# Design review: an antibody Fv against an OmpA-like domain

The target was an OmpA-like domain-containing protein from Fusobacteriales, and the sequence used may be just one domain of it. The site covered a strand surface with both hydrophobic and charged side chains, along with neighbouring helices and loops.

Target sequence: MLNSEAPKEMTIVLDERSLNFDFDKSNVKPEYYDLLNNIKEFVEQNNYEITIVGHTDSIGSNAYNFKLSRRRAESVKAKLLEFGLTEDRIVGIEAMGEEQPIATNETKEGRAQNRRVEFKLIQRENK

Starting Fv: VH: QITLKESGPTLVKPTQTLTLTCTVSGFSHTAFRDHWIRQPPGKALEWLGVIDSFDKKSYNAAFMSRLTITKDNSKNQVVLTMNNMDPVDTATYYCARGGIYTRYITYWGQGTLVTVSS VL: DIQMTQSPSSLSASVGDRVTITCKASQDIKMRLAWYQQKPGKAPKLLIYDADRLHTGVPDRFSGSGYGTDFTFTISSLQPEDIATYFCQQYRSYPYTFGQGTKLEIK

Structure prediction before any mutation:
Amino acid sequence: MLNSEAPKEMTIVLDERSLNFDFDKSNVKPEYYDLLNNIKEFVEQNNYEITIVGHTDSIGSNAYNFKLSRRRAESVKAKLLEFGLTEDRIVGIEAMGEEQPIATNETKEGRAQNRRVEFKLIQRENK
Amino acid sequence: QITLKESGPTLVKPTQTLTLTCTVSGFSHTAFRDHWIRQPPGKALEWLGVIDSFDKKSYNAAFMSRLTITKDNSKNQVVLTMNNMDPVDTATYYCARGGIYTRYITYWGQGTLVTVSS
Amino acid sequence: DIQMTQSPSSLSASVGDRVTITCKASQDIKMRLAWYQQKPGKAPKLLIYDADRLHTGVPDRFSGSGYGTDFTFTISSLQPEDIATYFCQQYRSYPYTFGQGTKLEIK
């Protein structure tokens, strides 16, 4: 079942099309619970530790977006813990606000790609 | 409890190479960044450089011609090598650790004073 | 390099006093500022990261604020165990740079 060929390092990107938040909200909606459970199982089955990184688009102040990105990342962490991911696997929360766009902020589509949560996965080695 | 401990010579003569070893214990994360920082007497702390778990390195440009940071994963050690030491390099040297993606430094060693004199 | 200017260099206050230390960056560092406490002969201890977030286990009498270039560190009610040197550090870009520190003493 588990494949030793799983990458030692990878990034899972959940942009607005995969997981979104209501305007100015940071709670994880129930329709994304299965997605987060699948991520939790993937992390456990492949022995990853994870850092959860929040991102926003450029609309709004930098300071506001920094705090929003953190709140969203923390909500995702809280849900993963609720689903049974052990806390020792979550090795960090990082908030980037609007500092690391992956697409242009000048289009609606680019901004949707920038509104995302990333999981940075690093595979633990056996002893 | 995570601990970081610097070890190596406390006295070095001018022109010699300093080698300091940081031994880390009690840390469970696989990925991290290890920094070397020093404080000359009566002056502000100076960041020297960093090595991460992927062997990526960054050095302070002011020191990079004399500075090498390496690691020995089998011993949980990070090593600072600094060539051509001068009396102005007299300082307390610290190793410190932060997360691989989080940008701040979380844990520091107690530091070791290195004196450079004839 | 980003210069960090910390003030005051030393401070003397009474138990129960509100203490404020400031840190100014020569360039915009966003929220990328940490505050450390260091007692003589001891390792530095992280108190605050991202300008205003308390590190786990840090008492809530410690707080921070600021964005961009101007930052403030506050102890709301000084306690005897808070005697230490405090310093700020930017981690917006390499090389990381530090304030020169504030030595805090209790009258």
């Amino acid at each position: 079942m588990l494949n030793s060929e799983a990458p030692k390092e990878m990034t899972i990107v959940l942009d607005e099309r995969s997981l979104n938040f209501d305007f100015d909200k940071s709670n994880v909606k129930p329709e994304y619970y299965d997605l987060l459970n699948n991520i939790k199982e993937f992390v456990e089955q492949n022995n990853y530790e994870i850092t959860i990184v929040g991102h926003t688009d450029s609309i709004g102040s930098n300071a506001y977006n920094f705090k929003l990105s953190r709140r969203r990342a923390e909500s995702v962490k809280a849900k993963l813990l609720e689903f049974g991911l052990t806390e020792d696997r979550i090795v960090g929360i990082e908030a980037m606000g609007e500092e690391q766009p992956i697409a242009t902020n000048e289009t609606k589509e680019g901004r949707a790609q920038n509104r995302r949560v990333e999981f940075k996965l690093i595979q633990r080695e056996n002893k | 409890q995570i601990t970081l401990k610097e070890s190596g010579p406390t006295l070095v003569k001018p022109t010699q190479t300093l080698t300091l070893t940081c031994t880390v214990s009690g840390f469970s994360h696989t990925a991290f960044r290890d920094h070397w920082i020093r404080q000359p007497p009566g002056k502000a702390l100076e960041w020297l450089g960093v090595i991460d778990s992927f062997d990526k390195k960054s050095y302070n440009a002011a020191f990079m011609s004399r500075l090498t940071i390496t690691k020995d994963n089998s011993k949980n050690q990070v090593v600072l090598t600094m060539n051509n030491m001068d009396p102005v390099d007299t300082a307390t040297y610290y190793c410190a650790r932060g997360g691989i993606y989080t940008r701040y430094i979380t844990y520091w060693g107690q530091g070791t004073l290195v004196t450079v004199s004839s | 390099d980003i210069q960090m200017t910390q003030s005051p260099s030393s401070l003397s206050a009474s138990v129960g006093d509100r203490v404020t230390i400031t840190c100014k960056a020569s360039q915009d560092i966003k929220m990328r500022l940490a505050w450390y406490q260091q007692k003589p002969g001891k390792a530095p201890k992280l108190l605050i990261y991202d300008a205003d977030r308390l590190h786990t286990g840090v008492p809530d009498r410690f707080s921070g604020s600021g964005y961009g270039t101007d930052f403030t560190f506050t102890i709301s009610s000084l306690q005897p165990e808070d005697i230490a040197t405090y310093f700020c550090q930017q981690y917006r870009s390499y090389p990381y740079t530090f304030g020169q520190g504030t030595k805090l003493e209790i009258k």

Every structure and effect described here was predicted, and no binding measurements were involved. Binder residues carry the prefix H: (heavy chain) or L: (light chain), target residues have no prefix, and numbering is sequential along each chain. A script chose the swaps, applying each round to the running best.

## CDR-L2 and the helix

Round 1 made the swap L:R53V. The arginine had formed a salt bridge with E74 while lying against R70, close to that residue's positive charge. The swap was predicted to improve binding and was carried forward. Valine kept only the packing on R70, which suggested that relief from charge repulsion was worth more than the salt bridge.

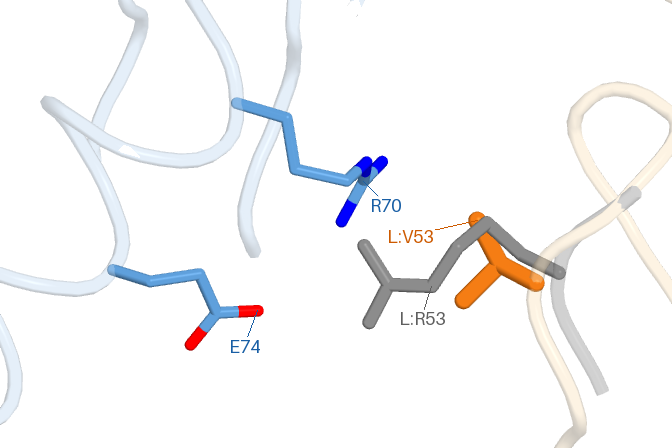
L:R53V beside R70 and E74, with the old side chain in gray, the new one in orange and target residues in blue. These views use one predicted model apiece and draw its polar contacts as dashes; the text follows the consensus of the predictions, so the two can differ.

## CDR-H1 and the strands

Round 2 introduced H:H29Y/H:A31G. The histidine had rested on V91, and the alanine had touched I122 and hydrogen-bonded to E49 through its backbone. The pair outperformed the running best in silico and replaced it. Tyrosine stayed on V91, while glycine kept the backbone bond but left I122. A larger ring or a more accommodating backbone could have been responsible, but neither swap was tested alone.

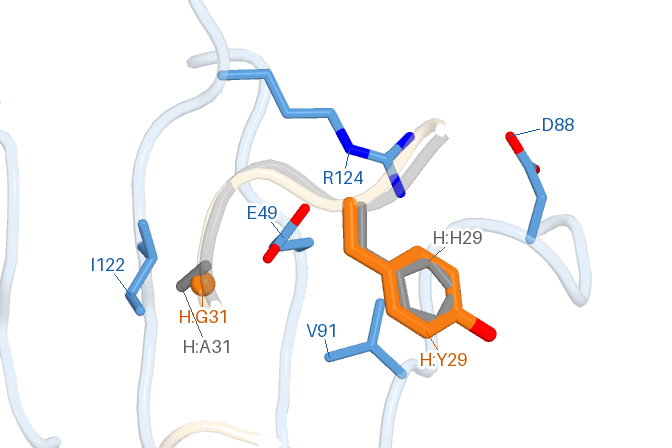
H:H29Y/H:A31G with target residues E49, D88, V91, I122 and R124.

## CDR-H3 and the light-chain loops

Round 3 combined H:I100L/H:T102I/L:K30N, at positions that had contacted I122, G92 and E99, respectively. Predicted binding was about the same, so the running best stood. Leucine remained on I122, isoleucine spanned V91 and G92, and asparagine met F66 and hydrogen-bonded to E99. Elsewhere, H:Y101 gained a hydrogen bond to E9 and L:R32 a salt bridge to E99. The added contacts brought no evident net benefit.

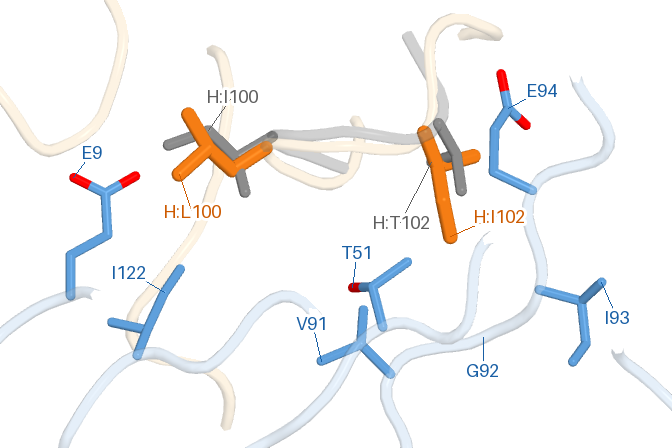
H:I100L/H:T102I among target residues including V91, G92 and I122.

Round 4 tested L:L54R, at a CDR-L2 position with no stable target contact. The swap was predicted to be harmless but offered no gain, and it was not kept. Arginine found no lasting partner either, which probably explained the indifference.

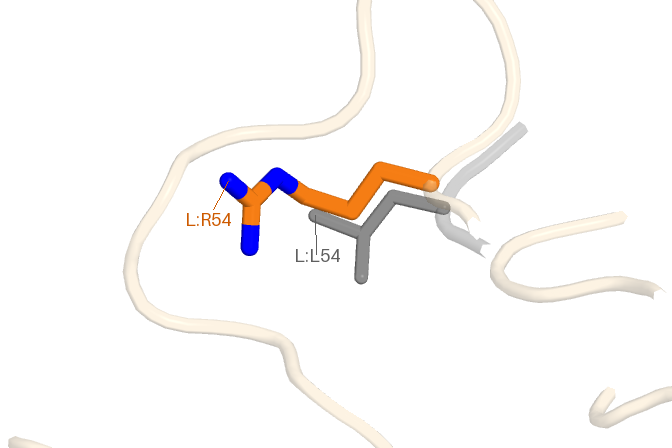
L:L54R, with no target residue near enough to be drawn.

In round 5, H:Y101Q replaced a ring that had lain against T51, K120 and I122. The result was a predicted loss, and tyrosine stayed. Glutamine reached T51 and K120 but not I122, so the broad aromatic face seemed to cover this patch better than a flexible polar side chain.

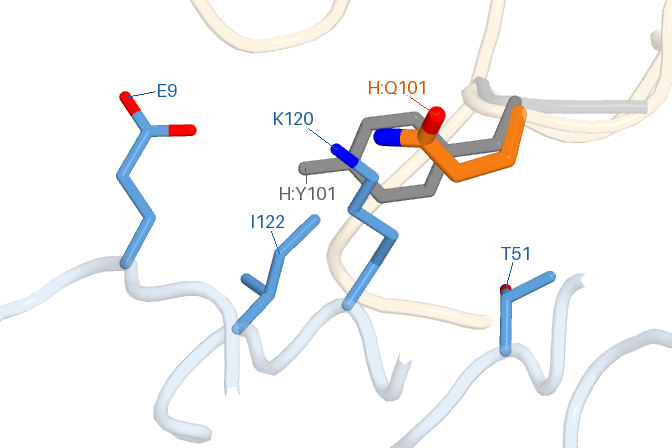
H:Y101Q with target residues E9, T51, K120 and I122.

## The surfaces around I122, E49 and R70

Round 6 applied H:Y29H/H:F54K/H:Y101F. H:Y29 had sat on V91, H:F54 of CDR-H2 on E9 and I122, and H:Y101 on T51, K120 and I122. This design underperformed badly in silico and was dropped. It could not be placed reliably on the target, leaving no contacts to interpret. Altering both rings around I122 at once was one possible cause.

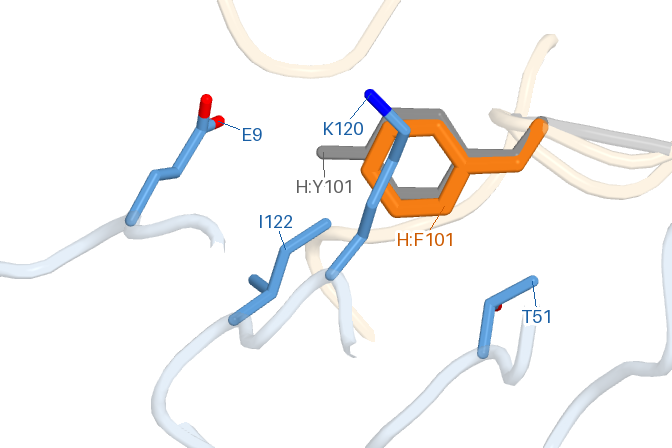
The H:Y101F swap, shown with E9, T51, K120 and I122.

Round 7 tried H:T30N/H:G31S/L:V53R. Both heavy-chain residues had held E49 through backbone hydrogen bonds, H:T30 had also touched I122, and L:V53 had leaned on R70. The combination was expected to hurt greatly and was discarded. The backbone bonds survived, asparagine traded I122 for a hydrogen bond to the Q123 backbone, and serine added packing and a hydrogen bond with E49. Arginine recovered its E74 salt bridge, along with the like charge beside R70. Given round 1, that reversal probably contributed, though the share of the CDR-H1 swaps was unknown.

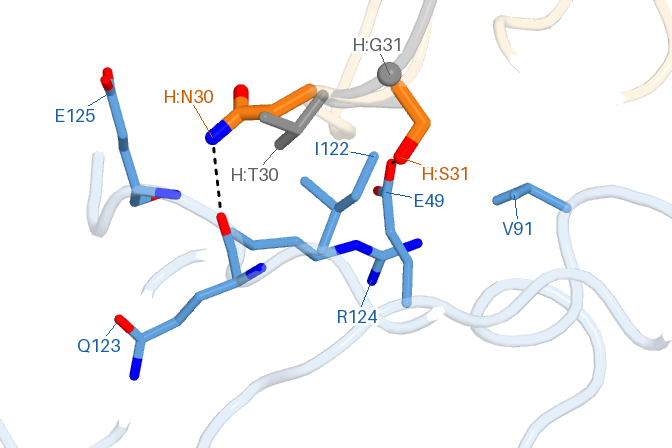
H:T30N/H:G31S near target residues including E49, I122 and Q123.

Round 8 brought together H:Y29H/H:T30N/H:F54K, whose original residues had contacted V91, E49 and I122, and E9 and I122, respectively. It was predicted to impair binding and was set aside. Histidine touched E49 and V91, asparagine again bonded to E49 and the Q123 backbone, and lysine formed a salt bridge with E9. Positions H:30, H:54 and H:100 all lost contact with I122, and the new polar bonds apparently could not make up for that hydrophobic packing.

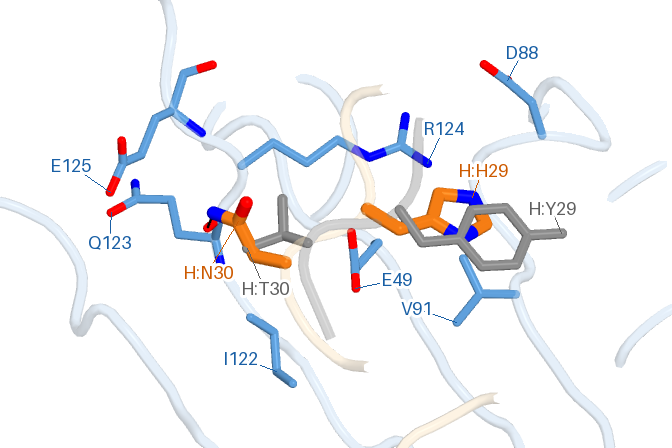
H:Y29H/H:T30N near target residues including E49, V91, I122 and Q123.

Round 9 made H:Y29H/H:Y101F/L:V53Y, changing the residues on V91, on the T51, K120 and I122 patch, and on R70. A large predicted loss followed, leaving the running best in place. All three replacements preserved that packing, and L:Y53 added a hydrogen bond to E74. L:D52 gained a salt bridge with R70, and L:D50 no longer sat close to the like charge of E94. These contacts did not explain the loss.

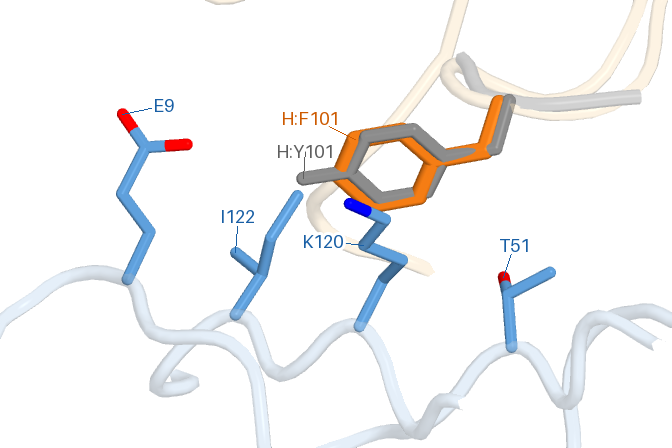
H:Y101F beside target residues E9, T51, K120 and I122.

In round 10, H:Y29H/H:I100L/L:V53I altered side chains that had rested on V91, I122 and R70, respectively. The design performed about level with the running best in silico and was not adopted. Histidine kept V91, isoleucine kept R70, leucine only grazed I122, and H:R103 gained a salt bridge with E94. Histidine at H:29 thus looked tolerable, at least in this company, which cast suspicion on the other swaps in rounds 6, 8 and 9.

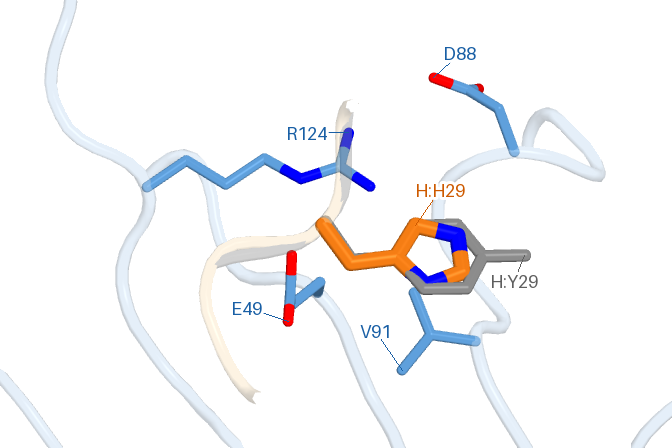
H:Y29H with target residues E49, D88, V91 and R124.

Round 11 tested H:T30S alone, removing a methyl group from a residue that had touched I122 and bonded to E49. Predicted binding hardly changed, and threonine was retained. Serine kept the backbone bond and lay against R124 instead of I122. H:I100 also left I122, while H:Y101 gained a hydrogen bond to E9. These two I122 contacts appeared dispensable while the aromatic rings remained there.

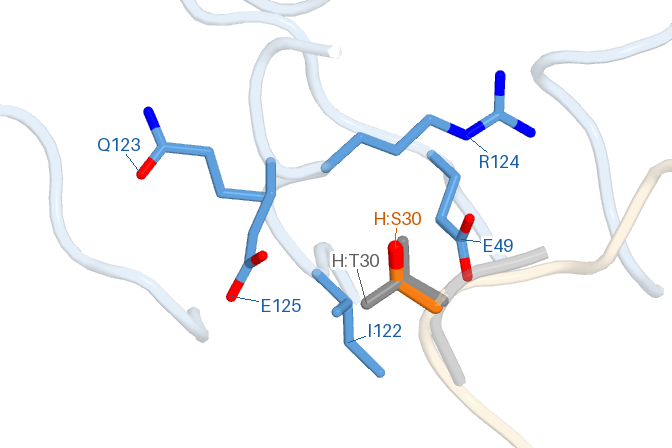
H:T30S near target residues including E49, I122 and R124.

## CDR-H3 and the strand around G92

Round 12 introduced H:G31N/H:I100E/H:T102Y. Glycine had bonded to E49, isoleucine had touched I122, and threonine had sat on G92. The set was predicted to be very harmful and was rejected. Asparagine added hydrogen bonds to E49 and the Q123 backbone and reached I122, while glutamate stayed on I122 and tyrosine on G92. H:T30 lost I122, and the unfavourable pairing of L:D50 with E94 disappeared. A charge against hydrophobic I122, or crowding by the larger side chains, may have outweighed the new bonds.

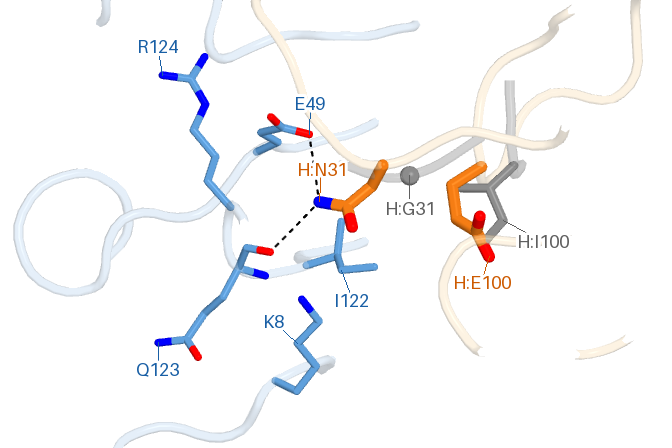
H:G31N/H:I100E with target residues K8, E49, I122, Q123 and R124.

Round 13 combined H:T102I/H:Y104R/L:K30N. Threonine had contacted G92 and lysine E99, whereas the tyrosine had no consistent partner. This was a predicted gain and became the running best. Isoleucine covered V91 and G92, asparagine met F66 and hydrogen-bonded to E99, and arginine just brushed I93 and E94. H:Y29 gained packing on E49 and D88 and a hydrogen bond to the D88 backbone, while H:I100 left I122. Round 3 had included two of these swaps without benefit, hinting that H:Y104R mattered, perhaps by bringing positive charge near E94. That round also carried H:I100L, however, so the arginine's effect was not isolated.

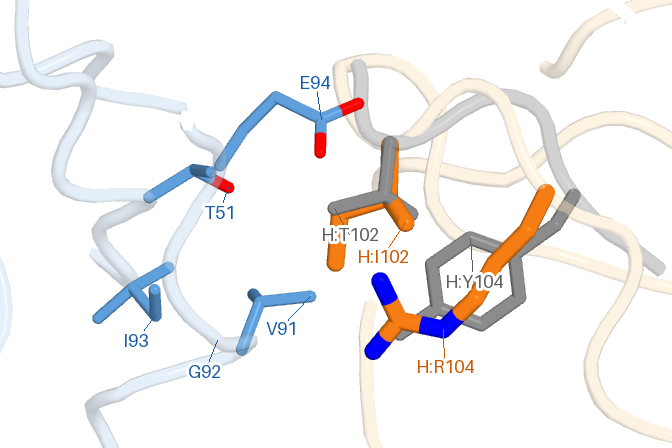
H:T102I/H:Y104R with target residues T51, V91, G92, I93 and E94.

## CDR-H2 and CDR-L2

Round 14 applied H:F54V/L:D52I. Phenylalanine had covered E9 and I122, and aspartate had formed a salt bridge with K67. The pair underperformed in silico and was not kept. Valine scarcely reached E9 and missed I122, while isoleucine lay against K67 without pairing its charge. H:R104 gained a salt bridge with E94, but the bonds from H:Y101 to E9, the H:R103 backbone to E94 and L:R92 to E99 were lost. The missing ring, the missing charge or both could have been the cause.

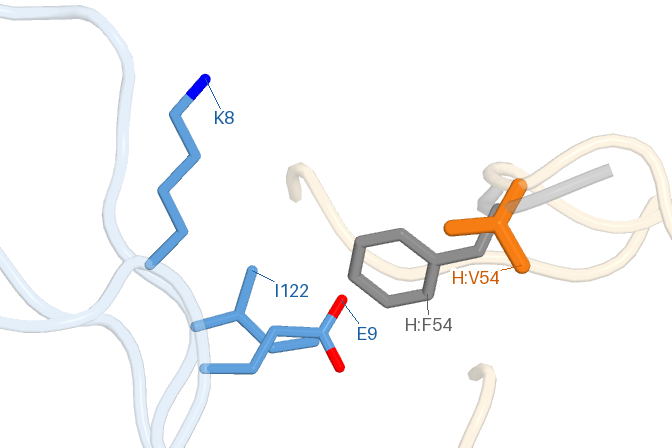
H:F54V with target residues K8, E9 and I122.

## The whole interface

The best design came from round 13 and carried H:H29Y/H:A31G/H:T102I/H:Y104R/L:K30N/L:R53V. It far outperformed the starting Fv in silico, and its interface was modelled with confidence.

Final Fv: VH: QITLKESGPTLVKPTQTLTLTCTVSGFSYTGFRDHWIRQPPGKALEWLGVIDSFDKKSYNAAFMSRLTITKDNSKNQVVLTMNNMDPVDTATYYCARGGIYIRRITYWGQGTLVTVSS VL: DIQMTQSPSSLSASVGDRVTITCKASQDINMRLAWYQQKPGKAPKLLIYDADVLHTGVPDRFSGSGYGTDFTFTISSLQPEDIATYFCQQYRSYPYTFGQGTKLEIK

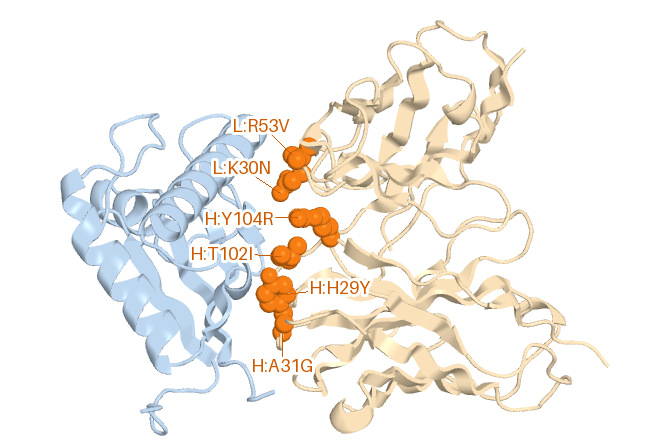
The final complex, with the target in pale blue, the binder in pale orange and side chains that differ from the start as orange spheres.

On the strand surface, the predictions favored aromatic rings around I122, namely H:Y101 and, on less direct evidence, H:F54. They also favored a design with H:Y29 and H:I102 on V91, and with small residues at H:30 and H:31 holding E49 through the backbone.

Along the helix, the preference was for a branched aliphatic side chain at L:53 against R70. In the best model, L:D50 and L:D52 paired with R70 and K67, while CDR-L1 and L:Y67 gathered around F66. The acidic pair E94 and E99 was met by L:R32, L:R92 and H:R103, with L:N30 hydrogen-bonded to E99.

The predictions argued against arginine at L:53 and glutamine at H:101. Combinations that removed the H:54 ring, enlarged H:31, or placed glutamate at H:100 or phenylalanine at H:101 also fared poorly, even when they added hydrogen bonds or salt bridges.